Engineer: The target is a Marinobacter IS200 family transposase, possibly one domain of it: MPRTQRFCPAGIPQHIVQRGNNRQVIFRGNSDQAFYTNLMKNYAEEHRVSLHAWVLMDNHVHFLATPETDKSISLFMQAIGRRYVRYFNRRYDRTGSLWEGRFPLCQPSCPVGGFA

The starting minibinder is: MSEEVKEILVKGVKNMKEAMKEEAKKNFPDEDYPDLKLEAFKRFFKSVLESKANFVLYYVDPNGDIKELTIKTEDFDVKELLELVGLEE

Predicted structure:
């Protein structure tokens, strides 16, 4: 199924949140955060995202980041999300999705975006 | 939160704002996006602080180095911290 790309214009910083579904814990220990951080750094470089700040909480992540292209954040979030759920499911003997919905991007830093 | 931690936070936020400004100038040297950059900053910090959990803030300084700062949120007011770091409305 094709996915609708969120509007995250190049050069405009974004506040991005990635949450576990149903407030599910996504980091159960320091090694999970380390694995996520490694994915984050690698995919930010690959998909041309400038990371400025981030916070890893037990059931969600906050990013402050600037995309170099209009697709950069979407590709970054898709890649990290897919790879992390595979790792998490394998490590904890789970199946199914981990993340709440699609990535809620293009939040209050966009000129036309509202904040929910 | 001790005065030492507040001072470290203020310095860290200033360093992070400068790093974002330098990156934007490199990518868009003739454009001015100050309000949009400040709004993303405000939303990020407000959202993180409103979680009311202890957290570790990771950020990139102007030299490109990753820094970390542990914040214990039990003893601070979100509005007061936003004002302290110059991110108030």
């Amino acid at each position: 199924m094709p996915r609708t790309q969120r509007f995250c214009p190049a050069g405009i910083p974004q506040h991005i949140v990635q949450r576990g579904n149903n407030r599910q814990v996504i980091f159960r220990g320091n090694s999970d955060q380390a694995f996520y951080t490694n994915l984050m750094k690698n995919y930010a470089e690959e998909h041309r995202v400038s990371l400025h700040a981030w916070v890893l909480m037990d059931n969600h992540v906050h990013f402050l980041a600037t995309p170099e292209t209009d697709k950069s954040i979407s590709l970054f979030m898709q890649a990290i999300g897919r790879r992390y759920v595979r790792y998490f499911n394998r490590r904890y003997d789970r199946t199914g999705s981990l993340w709440e919905g699609r990535f809620p991007l293009c939040q209050p830093s966009c000129p036309v975006g509202g904040f929910a | 939160m001790s005065e030492e931690v507040k001072e470290i936070l203020v310095k860290g936020v200033k360093n992070m704002k400068e790093a974002m400004k330098e990156e934007a100038k490199k990518n868009f040297p003739d454009e001015d996006y100050p309000d949009l950059k400040l709004e993303a900053f405000k939303r990020f910090f407000k959202s993180v602080l409103e979680s009311k959990a202890n957290f570790v803030l990771y950020y990139v300084d102007p030299n490109g180095d990753i820094k970390e700062l542990t914040i214990k949120t039990e003893d601070f007011d979100v509005k007061e911290l936003l004002e302290l770091v110059g991110l108030e409305e």

Analyst: All structures and outcomes here are model predictions, untested by experiment.

Engineer: How does the binder with L57->N rank against the starting design?

Analyst: Far below it in predicted binding. L57, on the binder's first strand, only grazes target A53, W54 and V55, yet with asparagine the model finds no reliable placement. Leucine may support the binder's own fold in a way a polar side chain cannot.

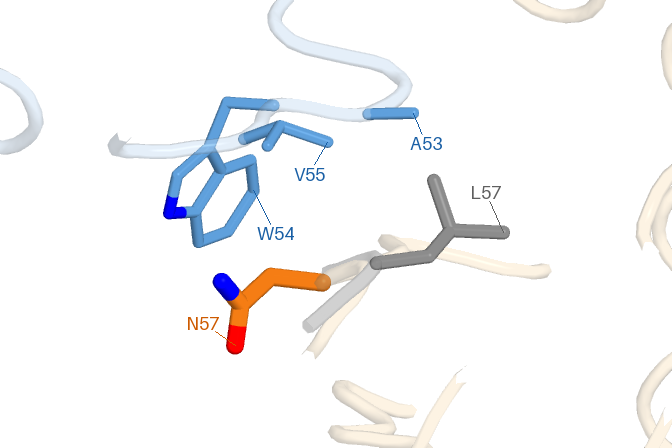
L57->N near target A53, W54 and V55, with the old side chain gray, the new one orange and target residues blue. These views use one predicted model apiece and draw its polar contacts as dashes; the description keeps to bonds found in a majority of the models.

Engineer: Claim: Y58->K binds about as well as the starting design. True or false?

Analyst: False; it is predicted to bind worse. Binder Y58 lies against target W54 and shares a backbone hydrogen bond with it. With lysine the binder shifts, and both interactions move to target H52. An aromatic ring probably suits the tryptophan better than a flexible, charged chain.

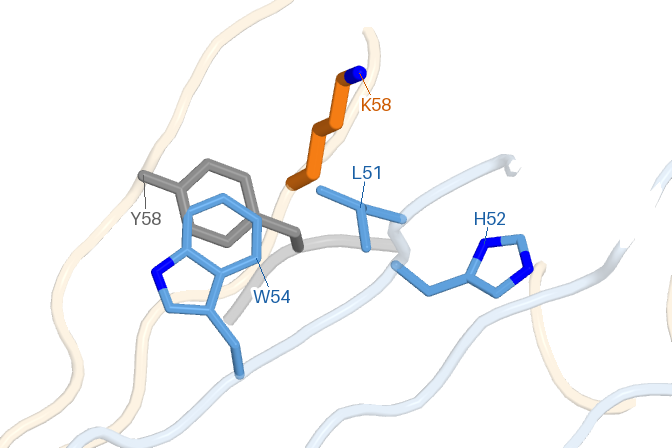
Y58->K near target L51, H52 and W54, with the old binder overlaid on the new pose.

Engineer: Weaker or stronger with F41->M?

Analyst: Stronger, by prediction, so this becomes the working design. Both side chains reach from the binder's second helix to target L64. Flexible methionine may fit more comfortably, though the contacts do not explain the gain.

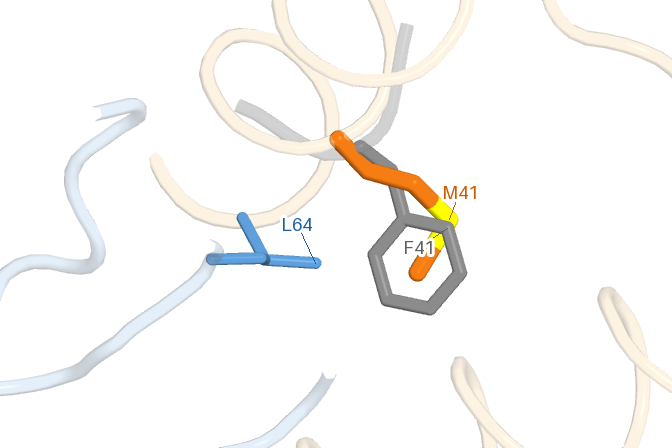
F41->M beside target L64.

Engineer: Does E23->K outperform the working design?

Analyst: No, predicted performance is on par, and E23 stays. On the binder's first helix, glutamate hydrogen-bonds to target S50. Lysine still touches S50 without that bond, which suggests the bond contributes little.

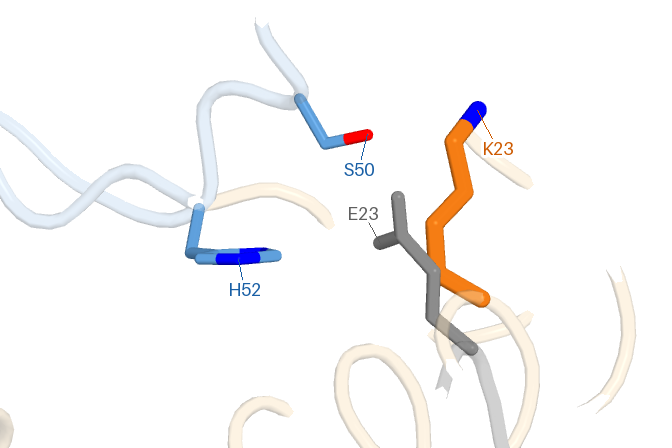
E23->K near target S50 and H52.

Engineer: What does Y58->F do to the strength of the complex?

Analyst: Nothing notable in the model, so Y58 stays. Phenylalanine preserves both the contact and the backbone hydrogen bond with target W54. Given the lysine result, the ring appears to matter and the hydroxyl does not.

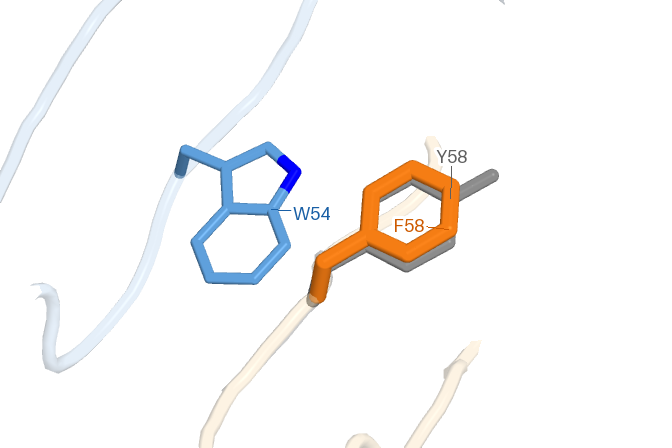
Y58->F beside target W54.

Engineer: Is M16->F tolerated without loss of affinity?

Analyst: No, predicted affinity falls. M16, on the binder's first helix, touches target A53. Phenylalanine also reaches target H52 and L64, while binder Y33 loses target I12. The rigid ring may be too bulky here despite its extra contacts.

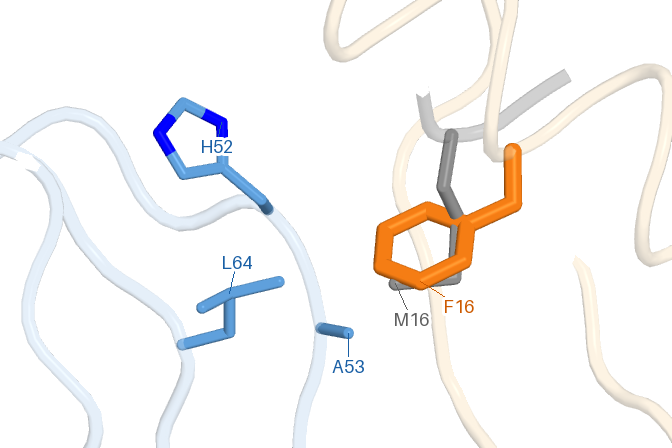
M16->F near target H52, A53 and L64.

Engineer: Where does K37->M rank against the working design?

Analyst: Above it in predicted binding, so it joins F41->M in the working design. Lysine on the binder's second helix rests against target P13, which methionine only brushes. Binder Y33 now meets P13 and binder F28 gains target S50 and T66, though binder M41 leaves target L64. Removing a charge beside proline may let this region settle better.

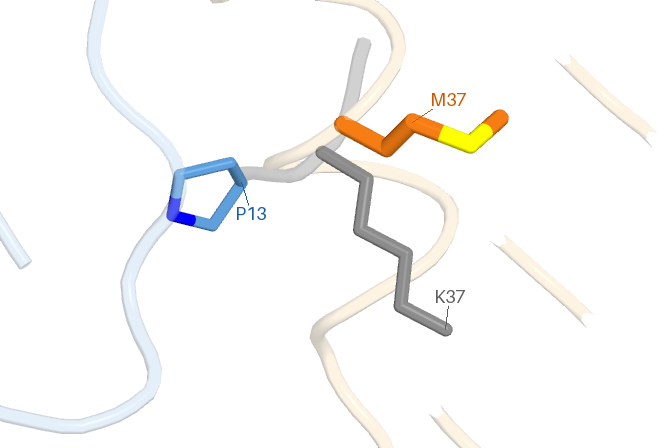
K37->M beside target P13.

Engineer: Claim: E23->R and the working design bind about equally. True or false?

Analyst: False; the model has it binding worse. Arginine trades the hydrogen bond to target S50 for one to the backbone of target L51, and binder A40 loses target Q14. Lysine was tolerated in the earlier design, so neither positive charge nor the lost S50 bond clearly explains this.

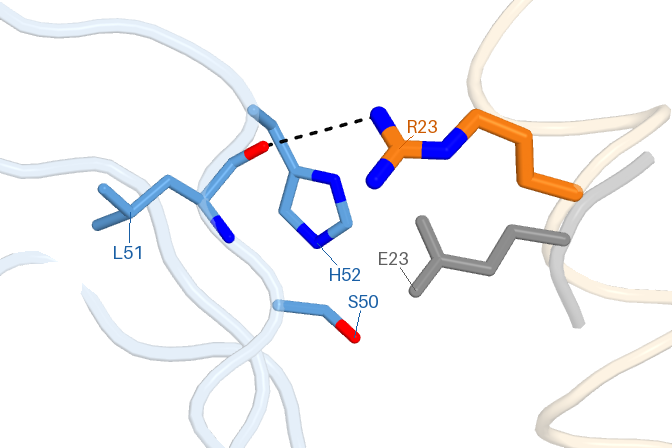
E23->R near target S50, L51 and H52.

Engineer: Is the binder with F44->M weaker or stronger?

Analyst: Weaker, as modelled. F44, on the binder's second helix, fills a patch formed by target H15, A53, W54, H62, F63 and L64. Methionine retains only H15, H62 and L64, so the broad ring seems necessary to cover this surface.

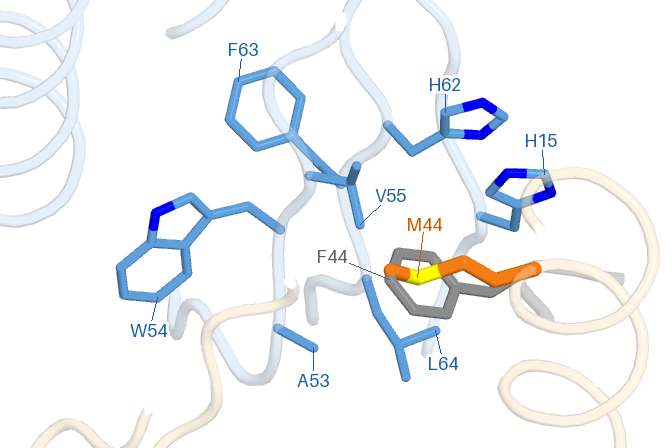
F44->M among target H15, A53, W54, V55, H62, F63 and L64.

Engineer: Is it correct to say that I66->W outperforms the working design?

Analyst: No, it is predicted to underperform by a wide margin. I66, on the binder's second strand, contacts target W54. Tryptophan adds target T37 and K41, but binder F28 loses target S50 and T66, and binder Y33 loses its hydrogen bond to T66. The large ring probably disturbs the fit across the interface.

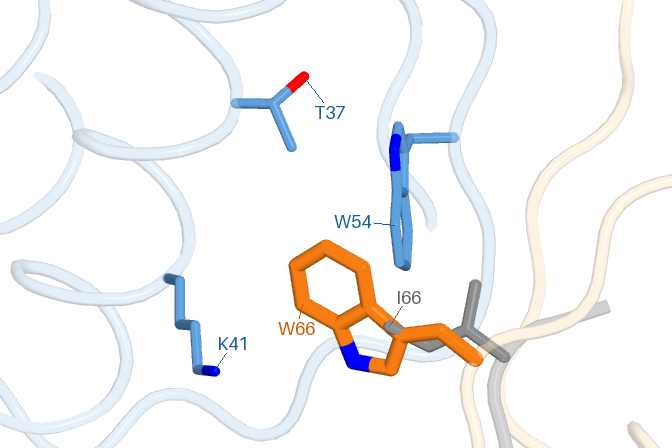
I66->W near target T37, K41 and W54.

Engineer: What does A40->L do to the complex?

Analyst: It greatly weakens predicted binding. A40, on the binder's second helix, sits against target P13 and Q14. Leucine extends to target H15 and L64, while binder F28 loses target S50, T66 and E68. There is probably too little room for it.

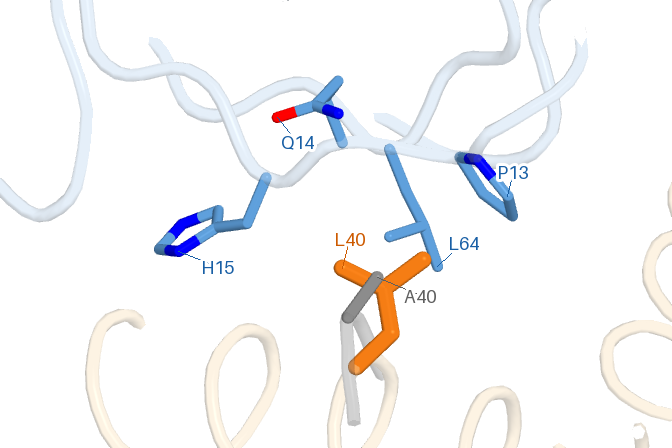
A40->L near target P13, Q14, H15 and L64.

Engineer: Does affinity survive Y59->S?

Analyst: Some computed affinity is lost. Y59, on the binder's first strand, covers target A53. Serine only skims target H52 and A53, and binder M16 also loses A53. The small polar side chain likely leaves this nonpolar spot poorly filled.

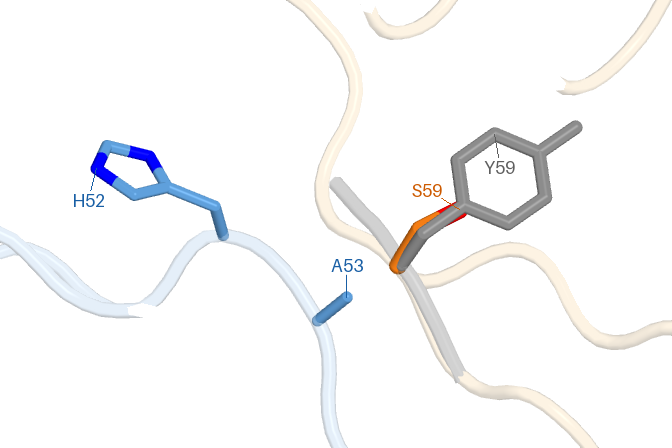
Y59->S near target H52 and A53.

Engineer: How should S47->M be ranked against the working design?

Analyst: Far below it, the model predicts. S47, on the binder's second helix, makes only faint contact with target H15 and H62. Methionine presses against target V55 and H62, and the binder shifts, taking its F28 off target S50 and T66 and placing its E23 near the like-charged target E68. The longer side chain seems to act as a wedge.

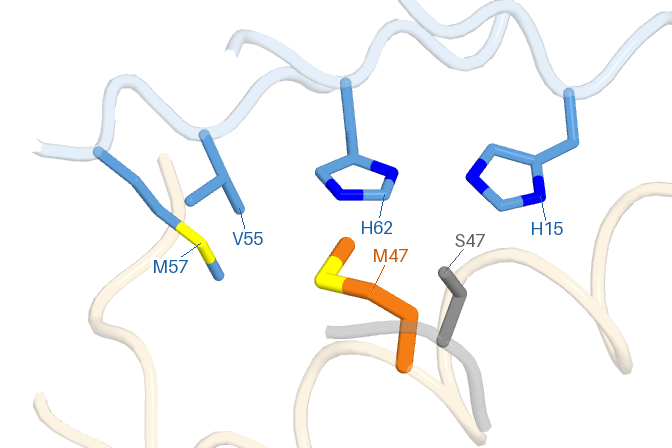
S47->M near target H15, V55, M57 and H62.

Engineer: Claim: I66->V binds about as well as the working design. True or false?

Analyst: True in the predictions, and I66 stays. Valine keeps the contact with target W54. Set beside the tryptophan result, this suggests a compact, branched hydrophobic residue is enough.

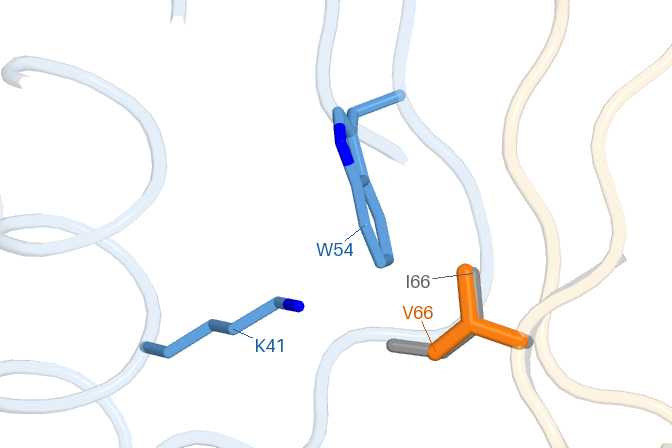
I66->V near target K41 and W54.

Engineer: Weaker or stronger with L57->A?

Analyst: It is expected to be weaker. Leucine's light contact with target A53, W54 and V55 shrinks to the last two, and binder M16 loses A53. Since asparagine also lowered predicted binding, leucine's hydrophobic bulk may hold the binder's strand in position.

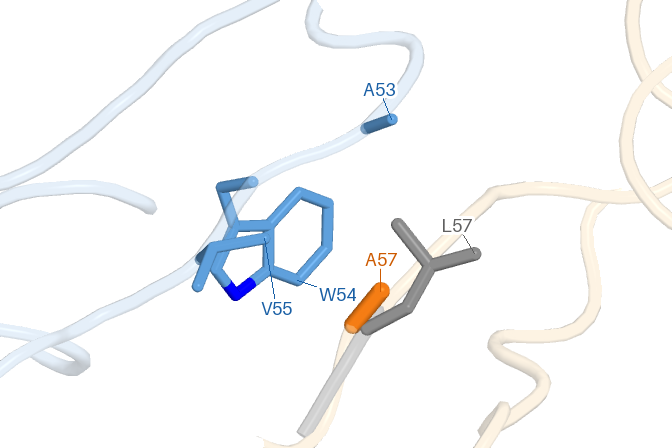
L57->A near target A53, W54 and V55.

Engineer: Does A40->V outperform the working design?

Analyst: No, it underperforms in the model, though less severely than leucine. Valine likewise adds target H15 and L64 to P13 and Q14, while binder F28 loses target S50 and T66 and binder R43 loses H15. Even modest extra bulk appears to crowd this site.

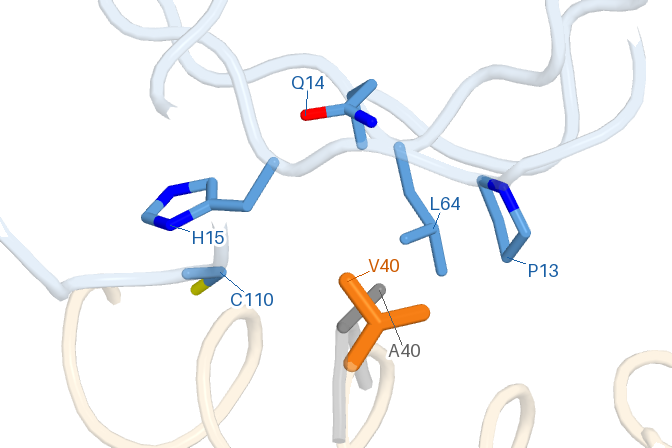
A40->V near target P13, Q14, H15, L64 and C110.

Engineer: Which design is best overall?

Analyst: The one with K37->M + F41->M, which has a confidently modelled interface and far better predicted binding than the start. Its sequence is: MSEEVKEILVKGVKNMKEAMKEEAKKNFPDEDYPDLMLEAMKRFFKSVLESKANFVLYYVDPNGDIKELTIKTEDFDVKELLELVGLEE

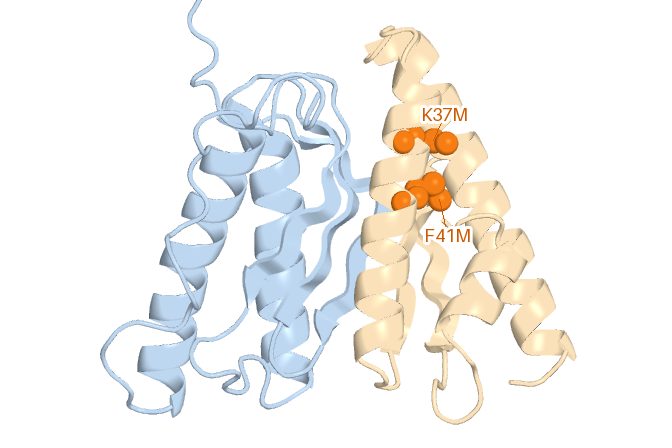
The final complex, with the target pale blue, the binder pale orange and side chains that differ from the start as orange spheres.

Engineer: What does this target want from a binder?

Analyst: The predictions favor a strand that pairs with the target's, through backbone hydrogen bonds from binder Y58 and V60 to target W54 and H52, alongside a helix that lays F44 into the patch around target H62 and L64. On the binder, they favor aromatic rings at 44, 58 and 59, leucine at 57, isoleucine or valine at 66, and methionine at 16, 37 and 41. Position 23 accepts glutamate or lysine more readily than arginine.

They also favor keeping binder positions 40 and 47 small, and avoiding large rings at 16 and 66, lysine at 58, and small or polar replacements for L57 and Y59. Extra contact at one position often comes with losses elsewhere, especially where binder F28 meets target S50 and T66, so the predictions reward a side chain that fits its space over one that simply touches more.